# Recognizing a metal uptake regulator from Variovorax

The target, an Fe2+ or Zn2+ uptake regulation protein from Variovorax, presents helices and strands on which nonpolar and aromatic side chains lie among arginines. A binder has to cover the nonpolar groups while leaving the charged ones with water or a suitable partner. Here a 64-residue minibinder is mutated at that site, each mutant being compared with the parent sequence, the best design up to that point. All structures and outcomes are computed, and none has been confirmed by experiment.

Target sequence: MPAEKHREATLDDAAIQRRLEDADIRVNPERLQILGRLMSNAGQACTAQELYPRGVEESNAAAVSRVYRTLHLLEKKRVIERRVRQVRGRPVFTYLYGEESASSRIRFQCRSCGASVVADDIQLREQVAKVGADQGLPVASKEDIVVWIACNRCSAGTRD

Starting binder: MKTYNAFEITKKELKELKKEFPELYEEYKKFMAENGYDTEEDEKLTFVEMVNMMVELEEEKKKQ

In silico complex, binder last:
């Protein structure tokens, strides 16, 4: 049954709180924030950096530790799943709420300034993966596909 | 500052990271005491990831 589509994000706190309580986890603001971001991105694996709360007043060391403590607790209670992925030769931990979706994402990233945009186009992604497989380089359905470009800012600053 | 590959970091490099990030290492030890993870492998995988995140956060501060 579809939920009422006109509800505001404030009802998300009650759903997040209920999920924590269902897992026998005491509710606190950090847990609400981190799980809320994961639930808002259900089916997508997120890095700890993507989950890091901005604007915190405490030291970076304490804030980093609190993020990893929360993620570990959620993983231990089986609310989320931790995975290890290789990104450019470095292992990166990612965290997933819900059943992982087949990726429809293609990242366009500027080689000069690092700016990036993610496009969701499953047909294009499937065609890219098919071409790669035909060349003997299969792309798993959940791997990153990156297209390196020069963004508008960097292209405007560089005359060809 | 640089990030590290947690699977390839040497014991010497890990020892130097503990000296370079002493506050973070104390936070990591609190984390391990709470969760019972206290193997050399856990230290490499978790503490190194925390160091990498600290490096990224410090790079963001340079843009202030």
């Amino acid at each position: 049954m579809p939920a009422e589509k006109h509800r505001e994000a404030t009802l998300d706190d009650a759903a997040i709180q209920r999920r924590l309580e269902d897992a026998d986890i005491r509710v606190n603001p950090e847990r609400l924030q981190i799980l809320g971001r994961l639930m808002s991105n259900a089916g997508q694996a997120c890095t700890a950096q993507e989950l890091y709360p901005r604007g915190v007043e405490e030291s970076n060391a304490a804030a980093v530790s609190r993020v990893y403590r929360t993620l570990h607790l959620l993983e231990k209670k089986r609310v989320i799943e931790r995975r290890v992925r290789q990104v450019r030769g470095r292992p990166v931990f990612t965290y997933l709420y819900g059943e992982e979706s087949a990726s429809s994402r293609i990242r366009f990233q500027c080689r000069s300034c690092g700016a990036s945009v993610v496009a969701d186009d499953i047909q294009l992604r499937e065609q890219v993966a098919k071409v790669g497989a035909d060349q003997g380089l299969p792309v798993a359905s959940k791997e990153d596909i990156v297209v390196w470009i020069a963004c508008n800012r960097c292209s405007a600053g560089t005359r060809d | 500052m640089k990030t590290y590959n947690a699977f390839e970091i040497t014991k010497k490099e890990l020892k130097e990271l503990k000296k370079e990030f002493p506050e973070l290492y104390e936070e990591y030890k609190k984390f391990m005491a709470e969760n019972g993870y206290d193997t050399e492998e856990d230290e490499k995988l978790t503490f190194v990831e925390m160091v990498n995140m600290m490096v990224e956060l410090e790079e963001e501060k340079k843009k202030q």

Residues belong to the binder unless identified as the target's.

## The helical contact surface

The first mutation is L57→E, in the binder's third helix, where the leucine rests against the target's Y52 and N60. Compared with the parent sequence, it is predicted to reduce affinity and is not kept. Glutamate still meets the target's Y52 but loses N60, while M53 gains the target's V67. A carboxylate is probably a poor replacement for a nonpolar surface here.

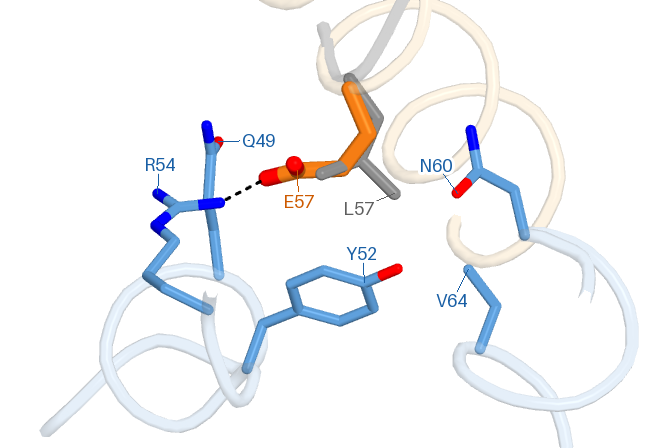
L57→E beside target Y52 and N60, with the old side chain gray, the new one orange and target residues blue. Throughout, dashed lines are the polar contacts of just the one model drawn; the text counts only contacts that most of the models share.

The next mutant combines Y4→F, N5→P and M50→I. In the opening loop, Y4 grazes the target's R90 and N5 lies against its P91, while M50 in the third helix covers the target's V64, S65 and Y68. With these mutations, the modelled binder holds the target far less firmly, and all are dropped. No reliable pose emerges. Proline restricts the backbone and isoleucine branches close to it, but no single cause can be separated out.

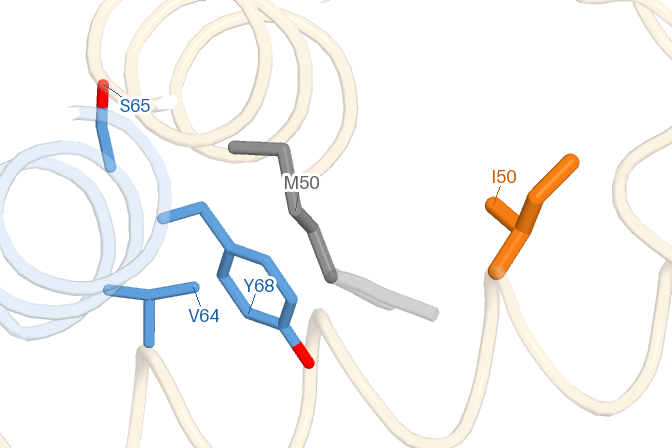
M50→I near target V64, S65 and Y68, with the mutant laid onto the parent's pose.

L57→Q again replaces the leucine that touches the target's Y52 and N60. The binder is expected to bind less tightly, so leucine stays. Like glutamate, glutamine retains only the target's Y52. Since it is neutral, the shared drawback seems to be polarity or shape more than charge.

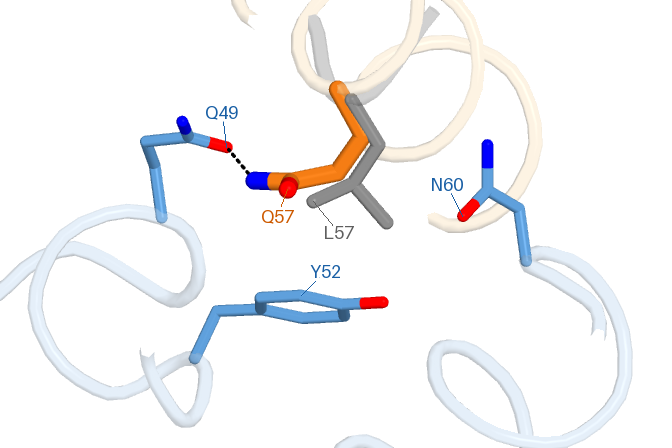
L57→Q near target Y52 and N60, with the parent laid onto the mutant's pose.

E27→P, in the second helix, replaces a glutamate lying along the target's A61, A62 and S65. It should make little difference to predicted binding and is not adopted. Proline only brushes the target's S65 and R69, while D42 gains a salt bridge to the target's R82. The glutamate's contacts may be minor, or the new bridge may offset their loss.

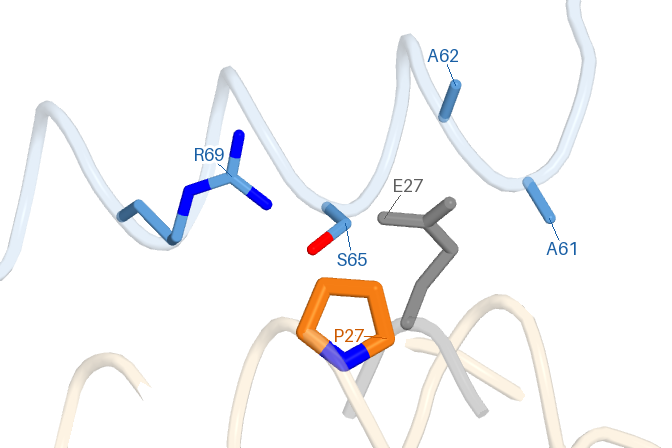
E27→P beside target A61, A62, S65 and R69.

## The target's strands and the adjoining helix

E49→Y changes a third-helix residue that sits against the target's Y68 and F93. Carrying it, the binder is predicted to bind far worse than the parent sequence, which stands. The mutant has no dependable pose. Aromatic neighbors might seem to invite another ring, but there may be too little room for one.

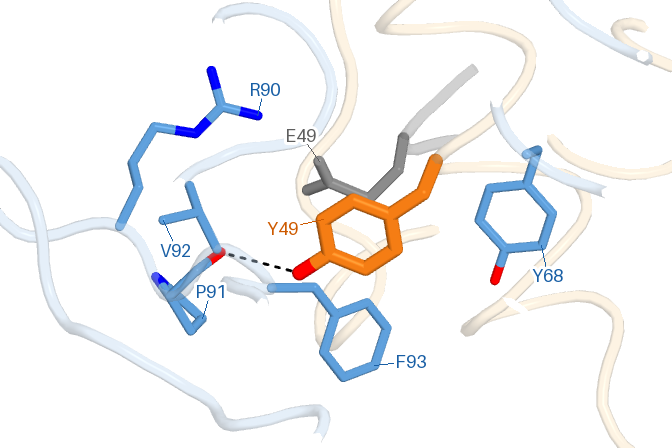
E49→Y among target Y68, P91, V92 and F93.

F31→M and E49→N come together. F31, in the second helix, contacts the target's R69 and H72, and E49 its Y68 and F93. The pair is predicted to enhance affinity, and this mutant becomes the parent sequence. Methionine keeps both contacts and adds the target's Y68. Asparagine hydrogen-bonds to the backbone of the target's P91 and touches its V92. Elsewhere, E27 and K61 gain hydrogen bonds to the target's S65 and N60, respectively, and several packing contacts shift. A flexible side chain and a short amide may each fit better, though their contributions cannot be separated.

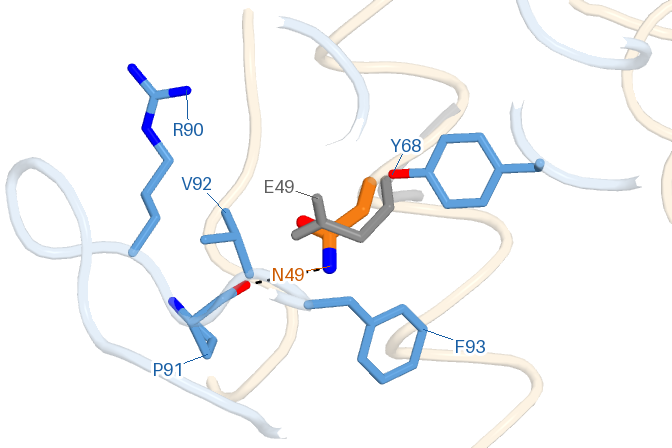
E49→N beside target Y68, P91, V92 and F93.

L24→F, E34→Q and L45→Q follow. In the second helix, L24 contacts the target's A61 and V64, and E34 forms a salt bridge with its R69 and a backbone hydrogen bond with its K76. In the third, L45 covers the target's V84, P91 and F93. With these mutations, the binder is expected to hold the target much less firmly, and none is retained. No credible pose is found. Placing an amide on the nonpolar strand patch is one plausible cause among the three.

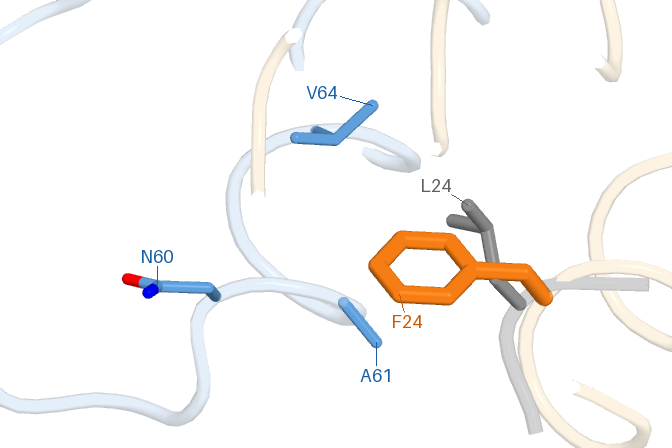
L24→F near target A61 and V64, with the mutant laid onto the parent's pose.

L24→F is next paired with L45→A, altering the same contacts with the target's A61 and V64 and its V84, P91 and F93. The binder is expected to bind less tightly, and the parent sequence is unchanged. Phenylalanine keeps both of its partners, but alanine reaches only the target's P91. N5 also loses a hydrogen bond to the backbone of the target's G89, and E34 loses its salt bridge. Uncovering the strand patch is a likely cost, although phenylalanine may contribute.

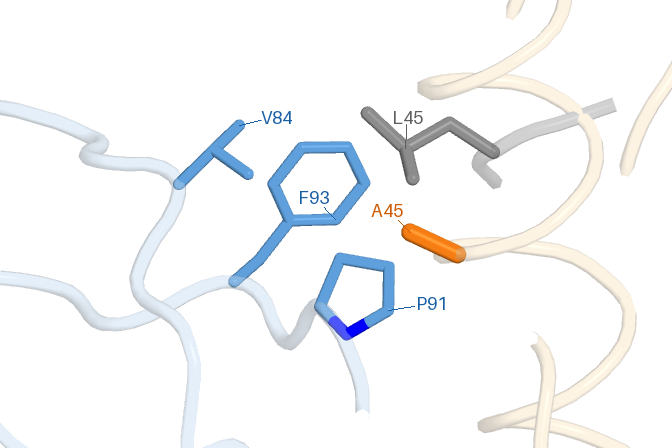
L45→A beside target V84, P91 and F93.

E34→M alone replaces the residue linked to the target's R69 and K76. Predicted binding is about the same, and glutamate stays. Methionine makes no lasting contact with the target, which suggests that this salt bridge adds little, as is common for ion pairs open to water.

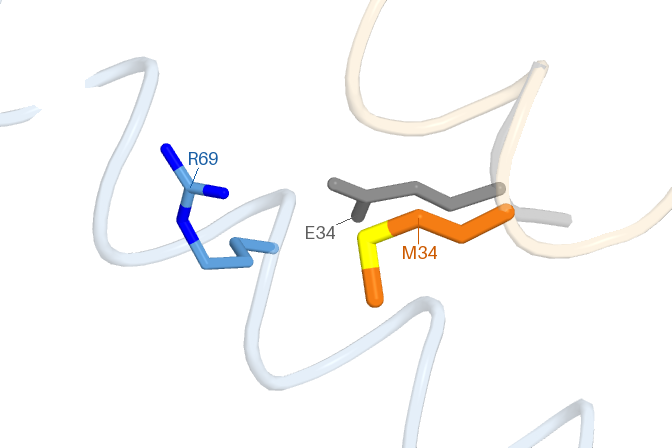
E34→M near target R69.

Another mutant carries N5→V, M31→T and N49→V. The asparagines bond to the target's backbone at G89 and P91, respectively, and M31 spans its Y68, R69 and H72. This binder is predicted to bind far worse than the parent sequence and is set aside. Its pose is unresolved. Valine side chains cannot form hydrogen bonds, and threonine lacks methionine's reach, so any of the three could be responsible.

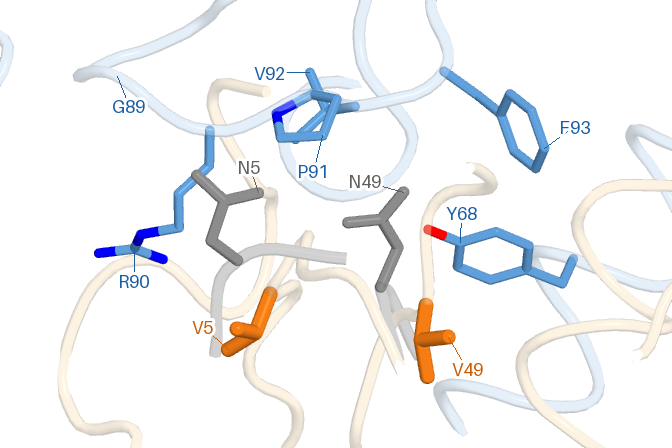
N5→V and N49→V near target G89 and P91, with the mutant laid onto the parent's pose.

## The rim of the interface

F7→Y adds a hydroxyl to a loop residue that rests on the target's P91. It is predicted to enhance affinity and joins the parent sequence. Tyrosine rests on the same proline with no new partner, so the contacts do not explain the gain.

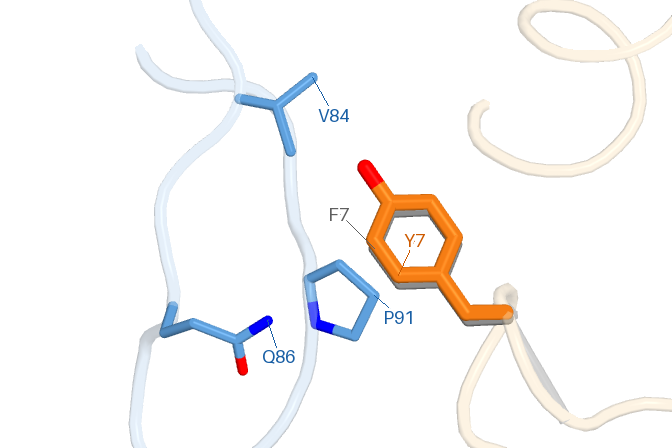
F7→Y near target V84, Q86 and P91.

Y4→D, L24→V and E60→A are made together. Y4 skims the target's R90, L24 meets its A61 and V64, and E60, in the third helix, pairs with its R54. The modelled binder holds the target less firmly, and the mutations are discarded. Aspartate and alanine make no steady contact, and valine only just reaches the target's A61. Among other shifts, N49 gains a hydrogen bond to the target's backbone at F93, while N5 loses its own at G89. Reduced packing and the missing salt bridge may both matter.

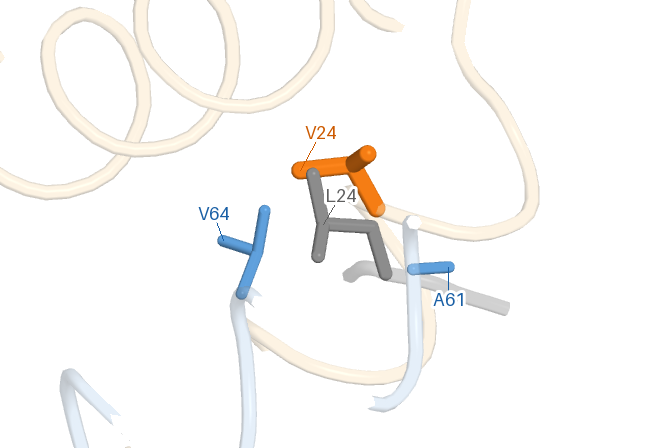
L24→V beside target A61 and V64.

N35→F changes a second-helix residue whose contact is a backbone hydrogen bond with the target's K76. The binder is expected to bind more tightly, and the mutation is carried forward. The ring lies against the target's R69, H72, L73 and K76. It probably helps by covering the leucine, the histidine ring and the hydrocarbon stems of the two basic residues.

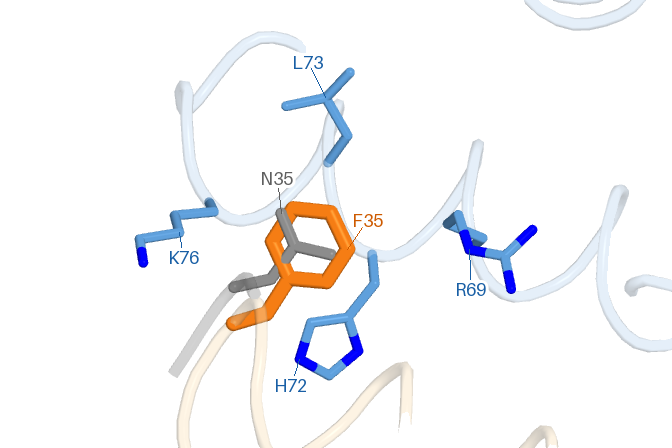
N35→F among target R69, H72, L73 and K76.

N52→F replaces a third-helix residue in faint contact with the target's R90. It should weaken predicted binding and is left out. The ring settles against that arginine and new hydrogen bonds appear elsewhere, but D42 loses the target's F93 and E58 its N60. A ring on one flexible arginine may offer too little to repay those shifts.

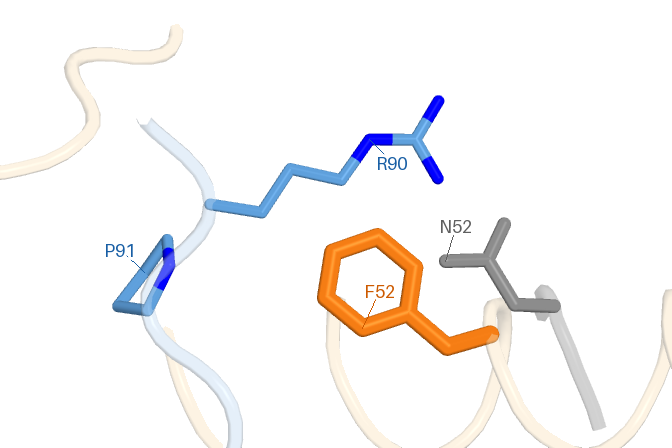
N52→F beside target R90 and P91.

## Around the target's R69 and R82

K30→E is combined with D38→P. K30, in the second helix, has no steady partner, and D38, in the following loop, lightly touches the target's H72 and R82. The mutant is predicted to bind worse than the parent sequence and is not kept. E30 forms a salt bridge with the target's R69, but P38 makes no stable contact, and D42 and E58 again lose the target's F93 and N60. Proline may reshape the loop enough to outweigh the new ion pair.

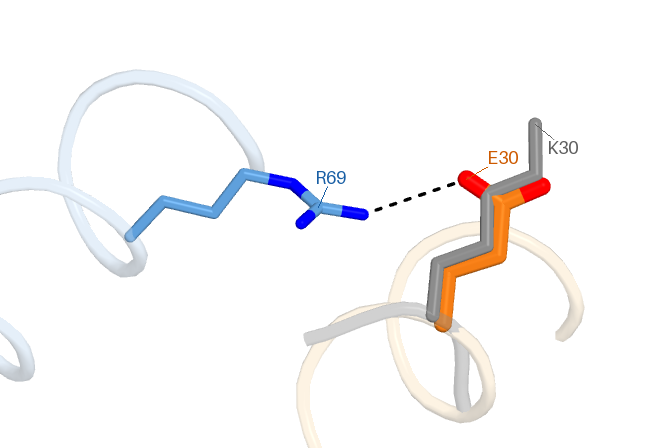
K30→E near target R69.

K30→E is then joined by D42→E and M54→F, both in the third helix. K30 again starts without a partner, D42 pairs with the target's R82 and touches its F93, and M54 contacts its N60 and A61. Together they are predicted to enhance affinity and are kept. E30 bridges to the target's R69, and F54 retains the methionine's partners. The longer E42 keeps its contacts and adds a hydrogen bond to the target's H72. Y37 gains the target's H72 and E75, while E23, E27 and E56 each lose a contact. Better reach and charge matching are plausible reasons, but no mutation can be credited alone.

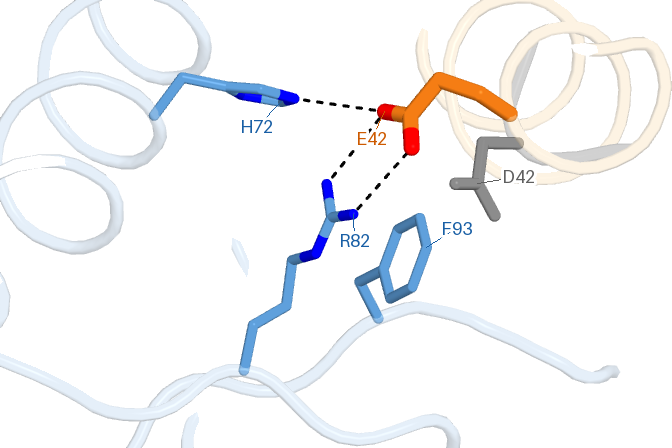
D42→E beside target H72, R82 and F93.

## The complete interface

The best design carries F7→Y, K30→E, F31→M, N35→F, D42→E, E49→N and M54→F. It is predicted to bind far better than the starting binder, with a confidently modelled interface.

Final binder: MKTYNAYEITKKELKELKKEFPELYEEYKEMMAEFGYDTEEEEKLTFVNMVNMFVELEEEKKKQ

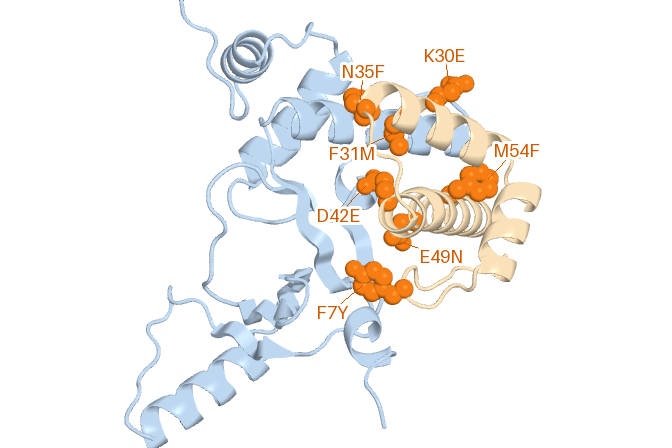
The final complex, with the target pale blue, the binder pale orange and the changed side chains as orange spheres.

The predictions favor broad nonpolar cover of the target's helices. L24, M31, M50, M53, F54 and L57 supply it from the target's Y52 and N60 through V64 to Y68, and F35 extends it over the target's H72, L73 and K76. On the target's strands, the favored design places leucine at 45 against V84, P91 and F93, and tyrosine at 7 against P91, while the amides of N5 and N49 bond to the target's backbone.

Glutamates at 27, 30 and 34 face the target's R69, and those at 42, 56 and 60 face its R82, R88 and R54, respectively, although the bridge from 34 appears dispensable. The predictions argue against glutamate or glutamine at 57, tyrosine at 49 and phenylalanine at 52. Less certainly, because the mutations come in groups, they discourage shortening 24 or 45, removing the amides at 5 and 49, and placing proline at 5 or 38.